The binder covers a patch of strands on nitrate reductase from Cyanophyceae, along with neighboring loops and part of a helix. This surface mixes hydrophobic side chains with polar groups and exposed backbone.

Target, possibly one domain of the enzyme: MSFSLGKQFQKASSEKTKQIKQWIYQALEIDDEISISLSQLQCTEPGCPPIETVINVMTNPVQQYKIHKSIAEIEYTDISLLKQNK

Starting 70-residue minibinder: SMSEEQLEDLLPLAEFLERNKDQMSPEYVREIIETALRILERNEKYIDPDLRDMFEYIYEIFERVLREVN

The two are predicted to dock like this:
């Protein structure tokens, strides 16, 4: 079934993204009506900056967080530490 | 590399900023957009050609908002 569940065919990386967003809602106590954007800053060429993930929580004002890991490498503890450094 | 999911995740941010830029300081809006533009620019050469139109649409929104807050 692909109609209402096209989102379920969005791969394992999509599931990690959903998991990270759930951790953000829980750890940062964000209202579930608030949208979260998760984007990876990546470069594969020599001399490029380190990989980091940018989180935008769409409150007014937007809350922006940066984690120096790829999306795949992020764990719950990385998210819980954002609250401490807020 | 930038997947369709990651590109689609930036669209809500761009639209949110366009609707709500007047509720944040211009300097902060600029910082958020400059980060988003950096993400888009560094991934541009890795983007699937089929996603080029969406990439450009999102990029244009961010640039438009940036012009409006400068």

All structures and binding effects here are computed, not measured in a laboratory. Each trial mutates the reference, meaning the best binder so far.

## Trial 1

In the binder's first helix, Glu5 hydrogen-bonds to target Ser14, and Phe16 rests against target Met58, Thr59 and Val62. Does mutating glutamate 5 to aspartate and phenylalanine 16 to lysine give better affinity?

Prediction: No, far poorer affinity. No reliable bound arrangement emerges. Shortening one side chain or charging a hydrophobic contact could be responsible.

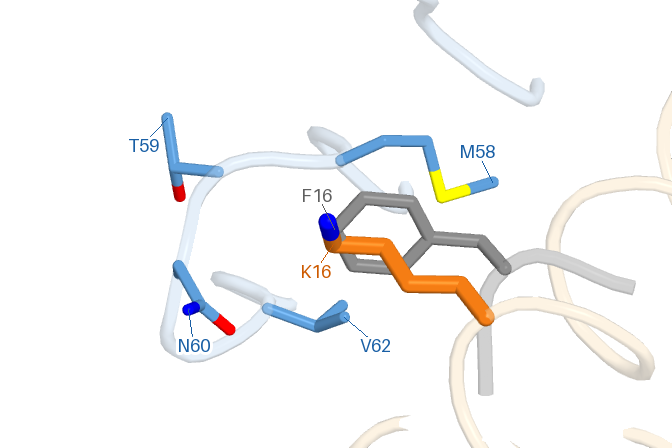
Phenylalanine 16 (gray) to lysine (orange), with target Met58, Thr59, Asn60 and Val62 in blue. Dashes in these pictures mark polar contacts in a single prediction; only those that persist from model to model count as bonds in the text.

## Trial 2

In the binder's loop, Gln23 hydrogen-bonds to target Asn60, and Met24 contacts target Pro61 and Val62. How should glutamine 23 to lysine with methionine 24 to glutamine rank for binding?

Prediction: Above the reference, and both carry forward. Lys23 still touches target Asn60, while Gln24 hydrogen-bonds to that residue and the target's Val62 backbone. Pairing an amide with exposed backbone plausibly helps.

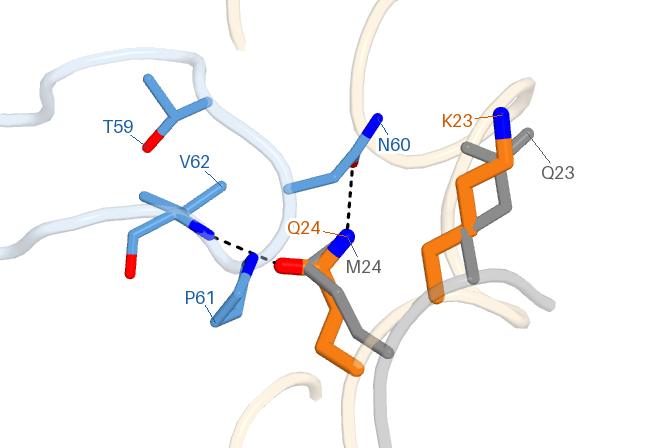
Methionine 24 to glutamine and glutamine 23 to lysine, beside target Asn60, Pro61 and Val62.

## Trial 3

Binder Gln6 grazes target Ser39 and Gln40, while Arg38, in the binder's second helix, lies near target Lys66. Does glutamine 6 to glutamate with arginine 38 to leucine improve binding?

Prediction: Yes, and both are kept. Glu6 makes only light contact, and binder Leu38 meets target Leu41. Relieving repulsion between positive charges is a likely contributor, though neither mutation is tested alone.

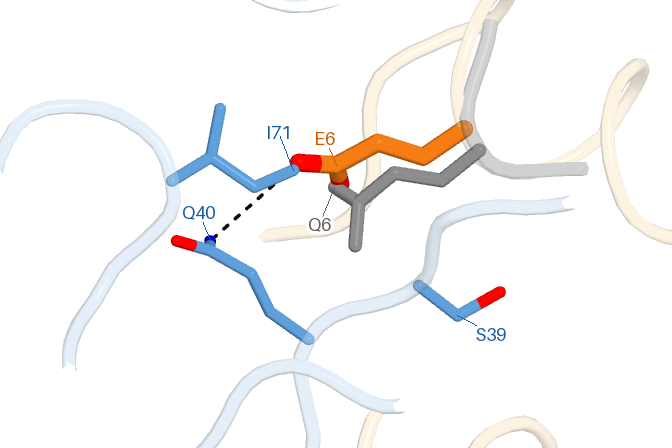
Glutamine 6 to glutamate, near target Ser39, Gln40 and Ile71.

## Trial 4

Second-helix Tyr28 lies against target Pro61 and Val62 and hydrogen-bonds to the target backbone at Val62 and Gln64. Binder Leu38 touches target Leu41. Is tyrosine 28 to glutamate with leucine 38 to phenylalanine an upgrade?

Prediction: No, a downgrade. Glu28 only brushes target Pro61, Phe38 retains target Leu41, and binder Ile39 loses target Ser39 and Val54. The new charge or added bulk may unsettle this helix.

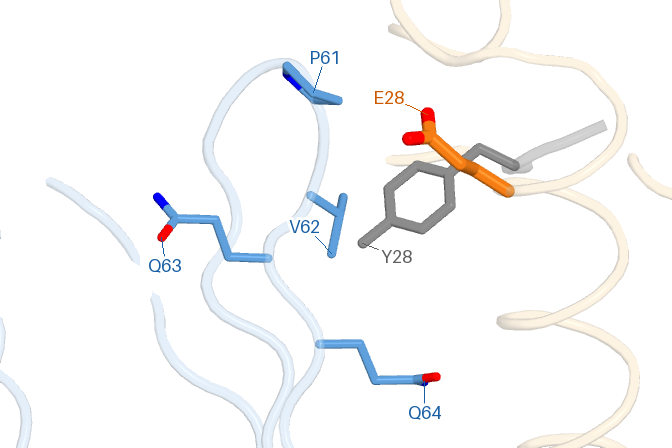
Tyrosine 28 to glutamate, with target Pro61 through Gln64.

## Trial 5

In the first helix, binder Pro12 contacts target Met58, while binder Glu15 has no lasting target partner. Does proline 12 to threonine with glutamate 15 to lysine tighten the binder's hold?

Prediction: Seemingly yes, and both join the reference. Thr12 keeps target Met58 and Lys15 stays free, so contacts do not explain the gain. Removing proline may steady the helix.

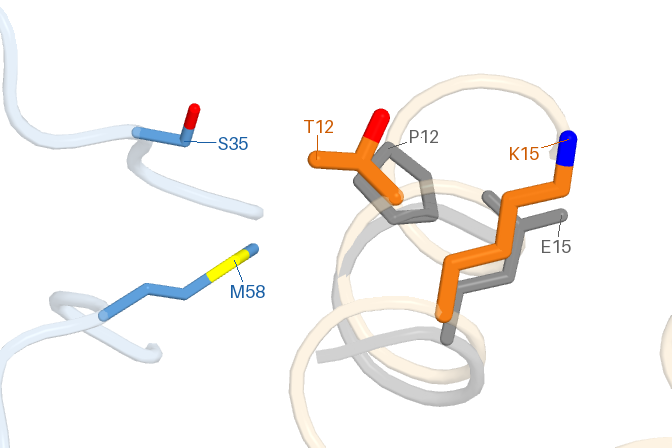
Proline 12 to threonine and glutamate 15 to lysine, with target Ser35 and Met58.

## Trial 6

First-helix Leu10 skims target Ser39, and binder Tyr28 still engages target Pro61 and Val62. In your view, does leucine 10 to alanine with tyrosine 28 to isoleucine make the binder stick better?

Prediction: No, binding stays roughly where it was. Ala10 grazes target Ser37, and Ile28 touches target Pro61. Tyrosine's hydrogen bond is gone, suggesting it is dispensable.

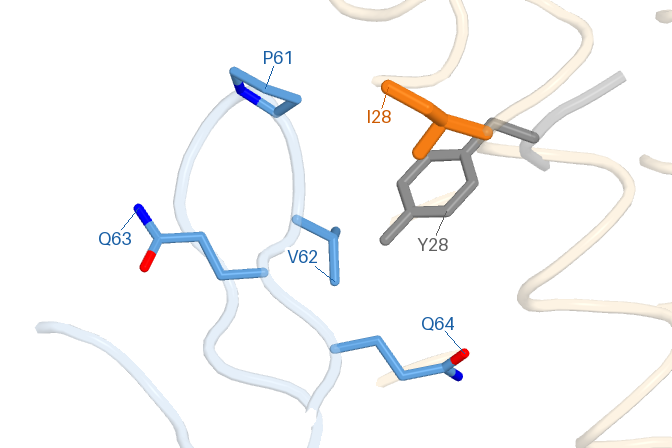
Tyrosine 28 to isoleucine, beside target Pro61 through Gln64.

## Trial 7

Binder Tyr28 covers target Pro61 and Val62, and binder Leu38 meets target Leu41. Does tyrosine 28 to valine with leucine 38 to valine give better affinity?

Prediction: No, about equal affinity. Val28 scarcely reaches target Val62, while Val38 retains target Leu41. Neither position appears to need a large side chain.

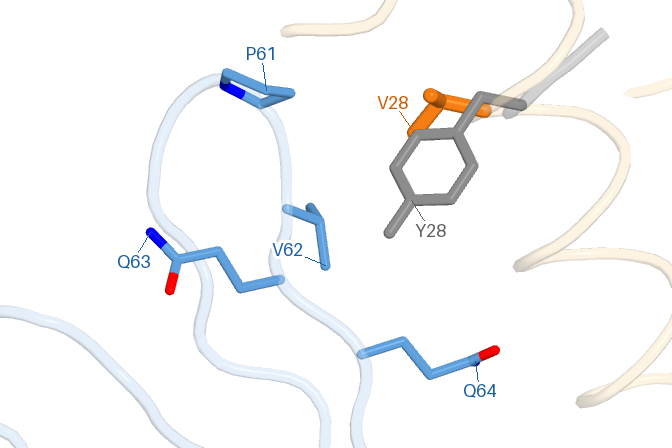
Tyrosine 28 to valine, near target Pro61 through Gln64.

## Trial 8

Binder Glu6 now touches target Ser39 and hydrogen-bonds to the target's Gln40 backbone. Binder Leu38 adjoins target Leu41. Where should glutamate 6 to glutamine with leucine 38 to glutamate rank?

Prediction: Level with the reference. Both replacements preserve those contacts. Avoiding positive charge at binder position 38 may matter more than hydrophobicity.

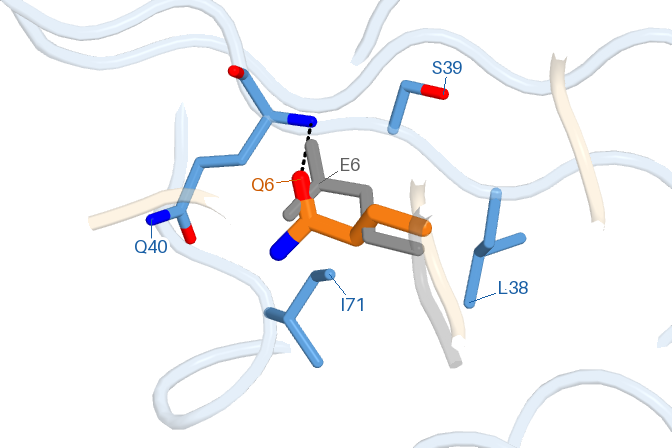
Glutamate 6 to glutamine, with target Ser39, Gln40 and Ile71.

## Trial 9

First-helix Asp9 forms a salt bridge with target Lys21, touches target Ser37 and hydrogen-bonds to the target's Leu38 backbone. Binder Lys23 contacts target Asn60. Does aspartate 9 to serine with lysine 23 to leucine improve binding?

Prediction: No, it makes binding worse. Ser9 hydrogen-bonds to target Ser37, and Leu23 keeps target Asn60. Neutral serine probably cannot compensate for the lost salt bridge and backbone bond.

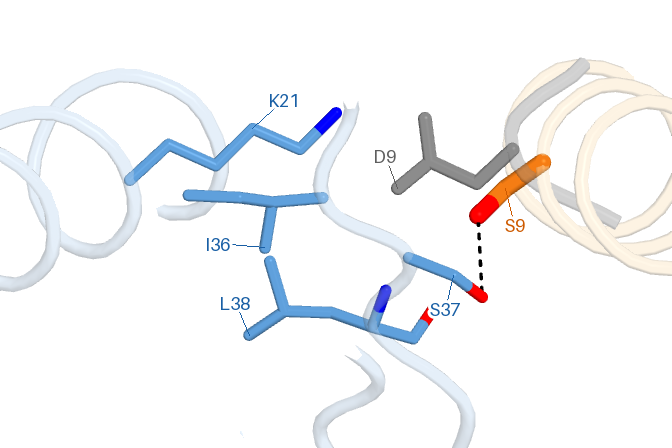
Aspartate 9 to serine, beside target Lys21, Ser37 and Leu38.

## Trial 10

First-helix Leu17 brushes target Val62, while second-helix Ile39 nestles among target Ser39, Leu41 and Val54. Is leucine 17 to tyrosine with isoleucine 39 to alanine an upgrade?

Prediction: No, a large downgrade. Ala39 hardly reaches the target strands. Tyr17 contacts target Val62, but binder Phe16 and Asn20 lose target Thr59 and Asn60, respectively. Lost hydrophobic packing and crowding by tyrosine may both contribute.

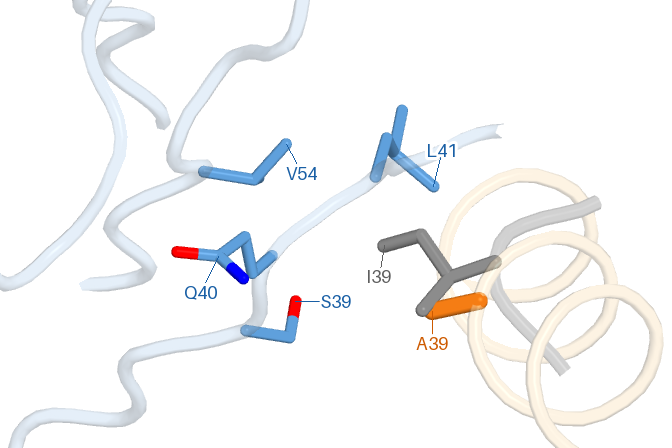
Isoleucine 39 to alanine, with target Ser39, Leu41 and Val54.

## Trial 11

Ser3, near the binder's N-terminus, has no persistent target contact, while binder Tyr28 meets target Pro61 and Val62. Does serine 3 to glutamine with tyrosine 28 to glutamine give a tighter hold?

Prediction: Seemingly not; the grip stays similar. Gln3 reaches target Gln10. Gln28 preserves the hydrogen bond to the target's Val62 backbone, and the ring again seems optional.

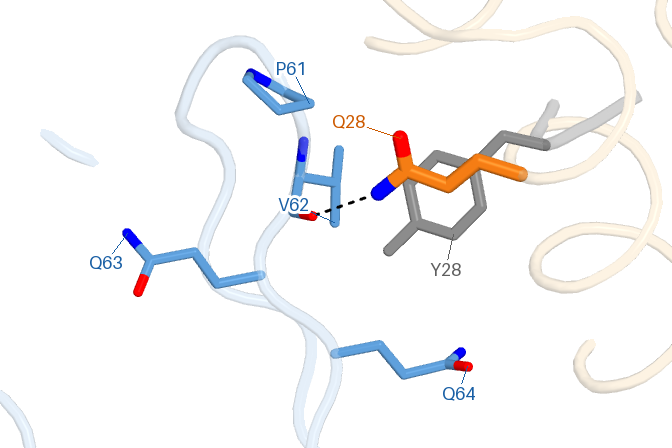
Tyrosine 28 to glutamine, alongside target Pro61 through Gln64.

## Trial 12

Binder Leu10 lightly touches target Ser39, and first-helix Asn20 hydrogen-bonds to target Asn60. Would you expect leucine 10 to tyrosine with asparagine 20 to serine to make the binder stick better?

Prediction: No, it makes binding worse. Tyr10 hydrogen-bonds to target Ser39, while Ser20 only skims target Asn60. Binder Asp9 and Gln24 lose bonds to target Leu38 and Asn60, respectively, perhaps because the bulky ring shifts the binder.

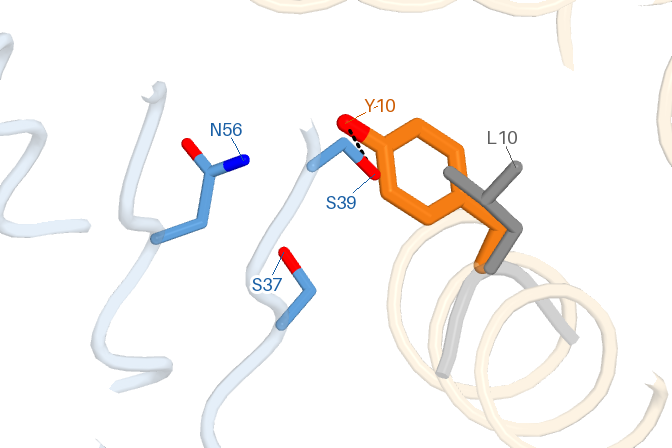
Leucine 10 to tyrosine, near target Ser37, Ser39 and Asn56.

## Trial 13

Binder Asp9 pairs with target Lys21, and binder Leu10 grazes target Ser39. Does aspartate 9 to arginine with leucine 10 to serine give better affinity?

Prediction: No, far poorer affinity. Arg9 keeps the bond to the target's Leu38 backbone but loses the salt bridge. Ser10 disengages, and binder Glu5 loses its bond to target Ser14. Charge reversal is a likely cause.

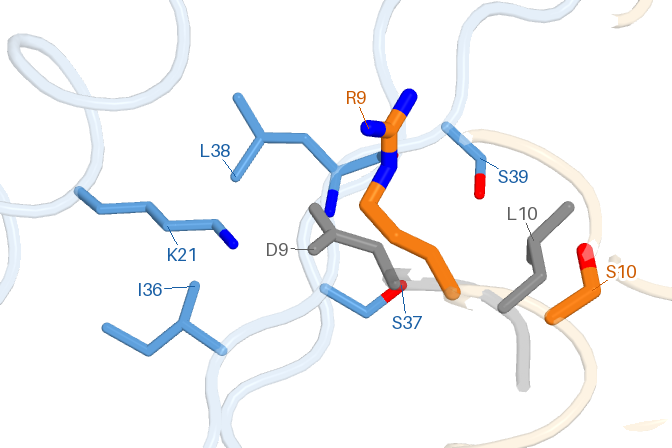
Aspartate 9 to arginine and leucine 10 to serine, with target Lys21, Leu38 and Ser39.

## Trial 14

Binder Ser3 lacks a regular target partner, and second-helix Thr35 rests on target Val54. How should serine 3 to leucine with threonine 35 to glutamine rank?

Prediction: Level with the reference. Leu3 reaches target Ser13, and Gln35 retains target Val54. Extra contact at the binder's tip apparently adds little.

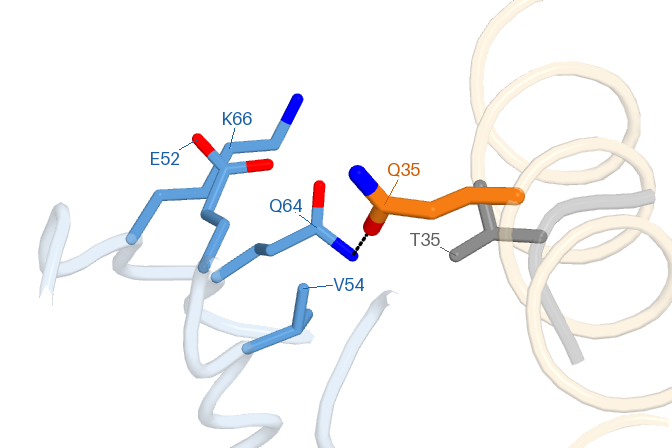
Threonine 35 to glutamine, among target Glu52, Val54, Gln64 and Lys66.

## Trial 15

Binder Gln24 hydrogen-bonds to target Asn60 and the target's Val62 backbone, while second-helix Asn43 brushes target Gln40. Does glutamine 24 to asparagine with asparagine 43 to glutamate improve binding?

Prediction: No, it is roughly neutral. Glu43 makes no lasting contact. Asn24 loses the bond to target Asn60 but keeps the backbone bond, which may suffice.

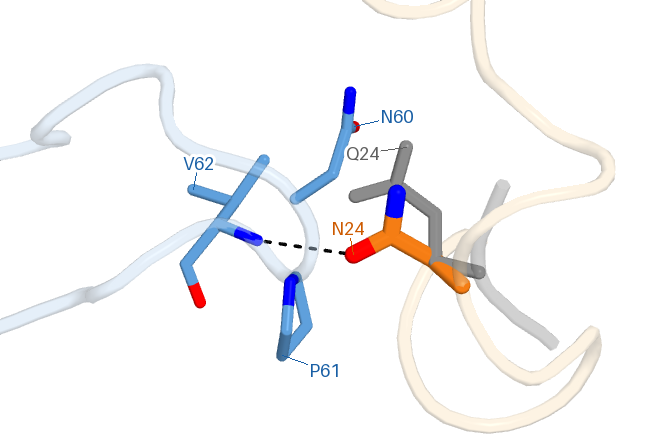
Glutamine 24 to asparagine, beside target Asn60, Pro61 and Val62.

## Trial 16

Binder Asn20 hydrogen-bonds to target Asn60, which binder Lys23 also touches. Is asparagine 20 to valine with lysine 23 to tyrosine an upgrade?

Prediction: No, more of a sidegrade. Val20 loses contact and Tyr23 merely grazes target Asn60, suggesting these interactions contribute little.

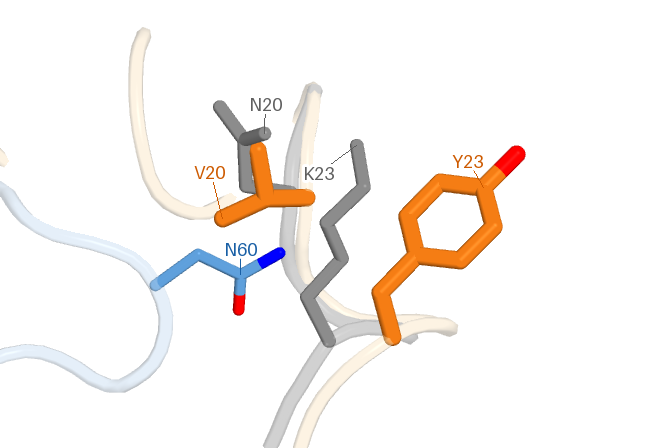
Lysine 23 to tyrosine and asparagine 20 to valine, near target Asn60.

## Trial 17

Binder Asp9 bridges to target Lys21, and second-helix Arg42 hydrogen-bonds to the target's Gln42 backbone. Does aspartate 9 to tryptophan with arginine 42 to tyrosine tighten the hold?

Prediction: Seemingly not; the grip loosens. Trp9 lies against target Ser35 and Ser37, and Tyr42 against target Leu41 and Gln42. Aromatic packing apparently cannot replace the lost polar interactions.

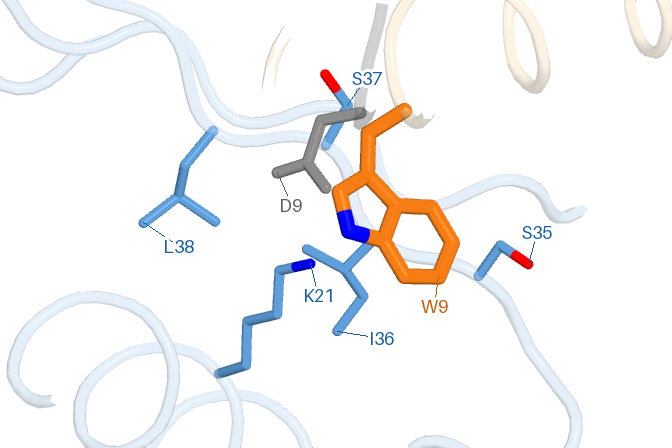
Aspartate 9 to tryptophan, with target Lys21, Ser35 and Ser37.

## Trial 18

Binder Lys23 touches target Asn60, and binder Tyr28 covers target Pro61 and Val62. Do you think lysine 23 to serine with tyrosine 28 to tryptophan makes the binder stick better?

Prediction: No, binding stays about the same. Ser23 retains target Asn60, while Trp28 keeps the backbone bond to target Val62 and trades target Pro61 for Gln64, probably an even exchange.

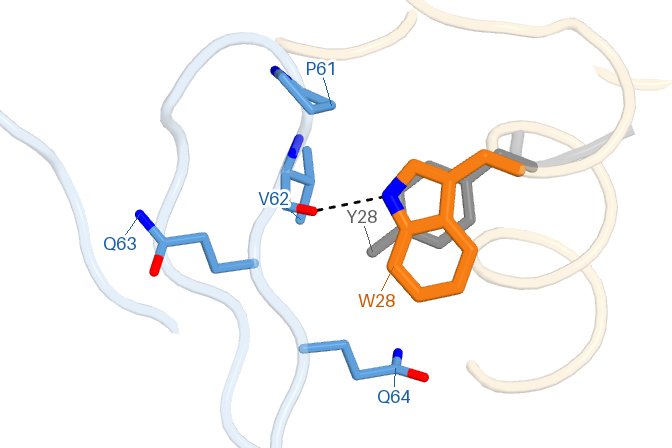
Tyrosine 28 to tryptophan, beside target Pro61 through Gln64.

## Trial 19

Binder Asp9 pairs with target Lys21, and second-helix Tyr46 skims target Gln42. Does aspartate 9 to lysine with tyrosine 46 to isoleucine give better affinity?

Prediction: No, far poorer affinity. Lys9 sits close to target Lys21, Ile46 loses contact, and binder Glu5 loses its bond to target Ser14. Repulsion probably replaces attraction, consistent with the arginine variant.

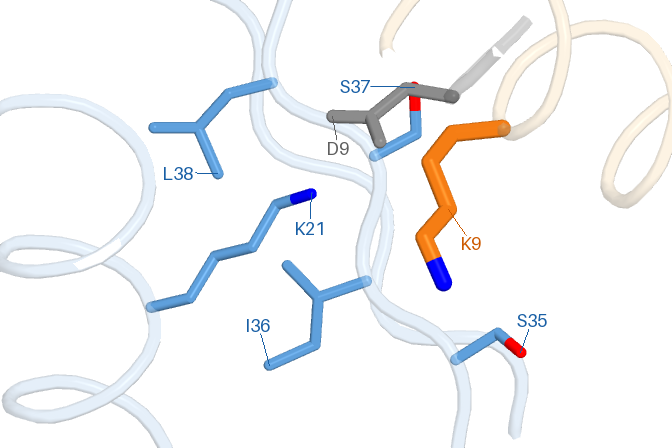
Aspartate 9 to lysine, near target Lys21, Ser37 and Leu38.

## What this target wants

The best design combines the mutations of trials 2, 3 and 5 and is predicted to bind far better than the start, with a confidently modelled interface.

Final sequence: SMSEEELEDLLTLAKFLERNKDKQSPEYVREIIETALLILERNEKYIDPDLRDMFEYIYEIFERVLREVN

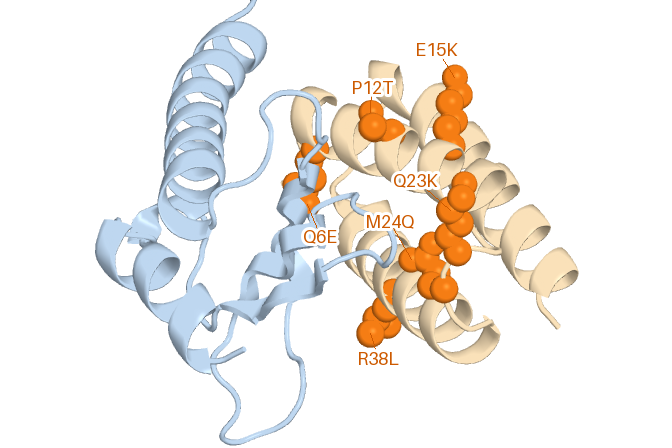
The final complex, with the target pale blue, the binder pale orange and side chains that differ from the start as orange spheres.

Because mutations come in pairs, lessons about single positions are inferences. Most consistently, the predictions favor aspartate at binder position 9, facing target Lys21. They also favor keeping hydrophobic bulk, with binder Phe16 against target Met58 and Val62, and binder Ile39 against target Leu41 and Val54. Binder Leu13 and Ile32 add packing but are never varied.

The favored binders have an amide side chain at position 24 to bond with the target's Val62 backbone, and threonine rather than proline at 12, together with Lys15. Leucine, valine and glutamate all appear acceptable at binder position 38, and position 28 tolerates varied uncharged side chains.

The predictions most strongly disfavor binders with positive charge at 9, lysine at 16 or alanine at 39. They also suggest caution with arginine or phenylalanine at 38, glutamate at 28, and tyrosine at 10 or 17.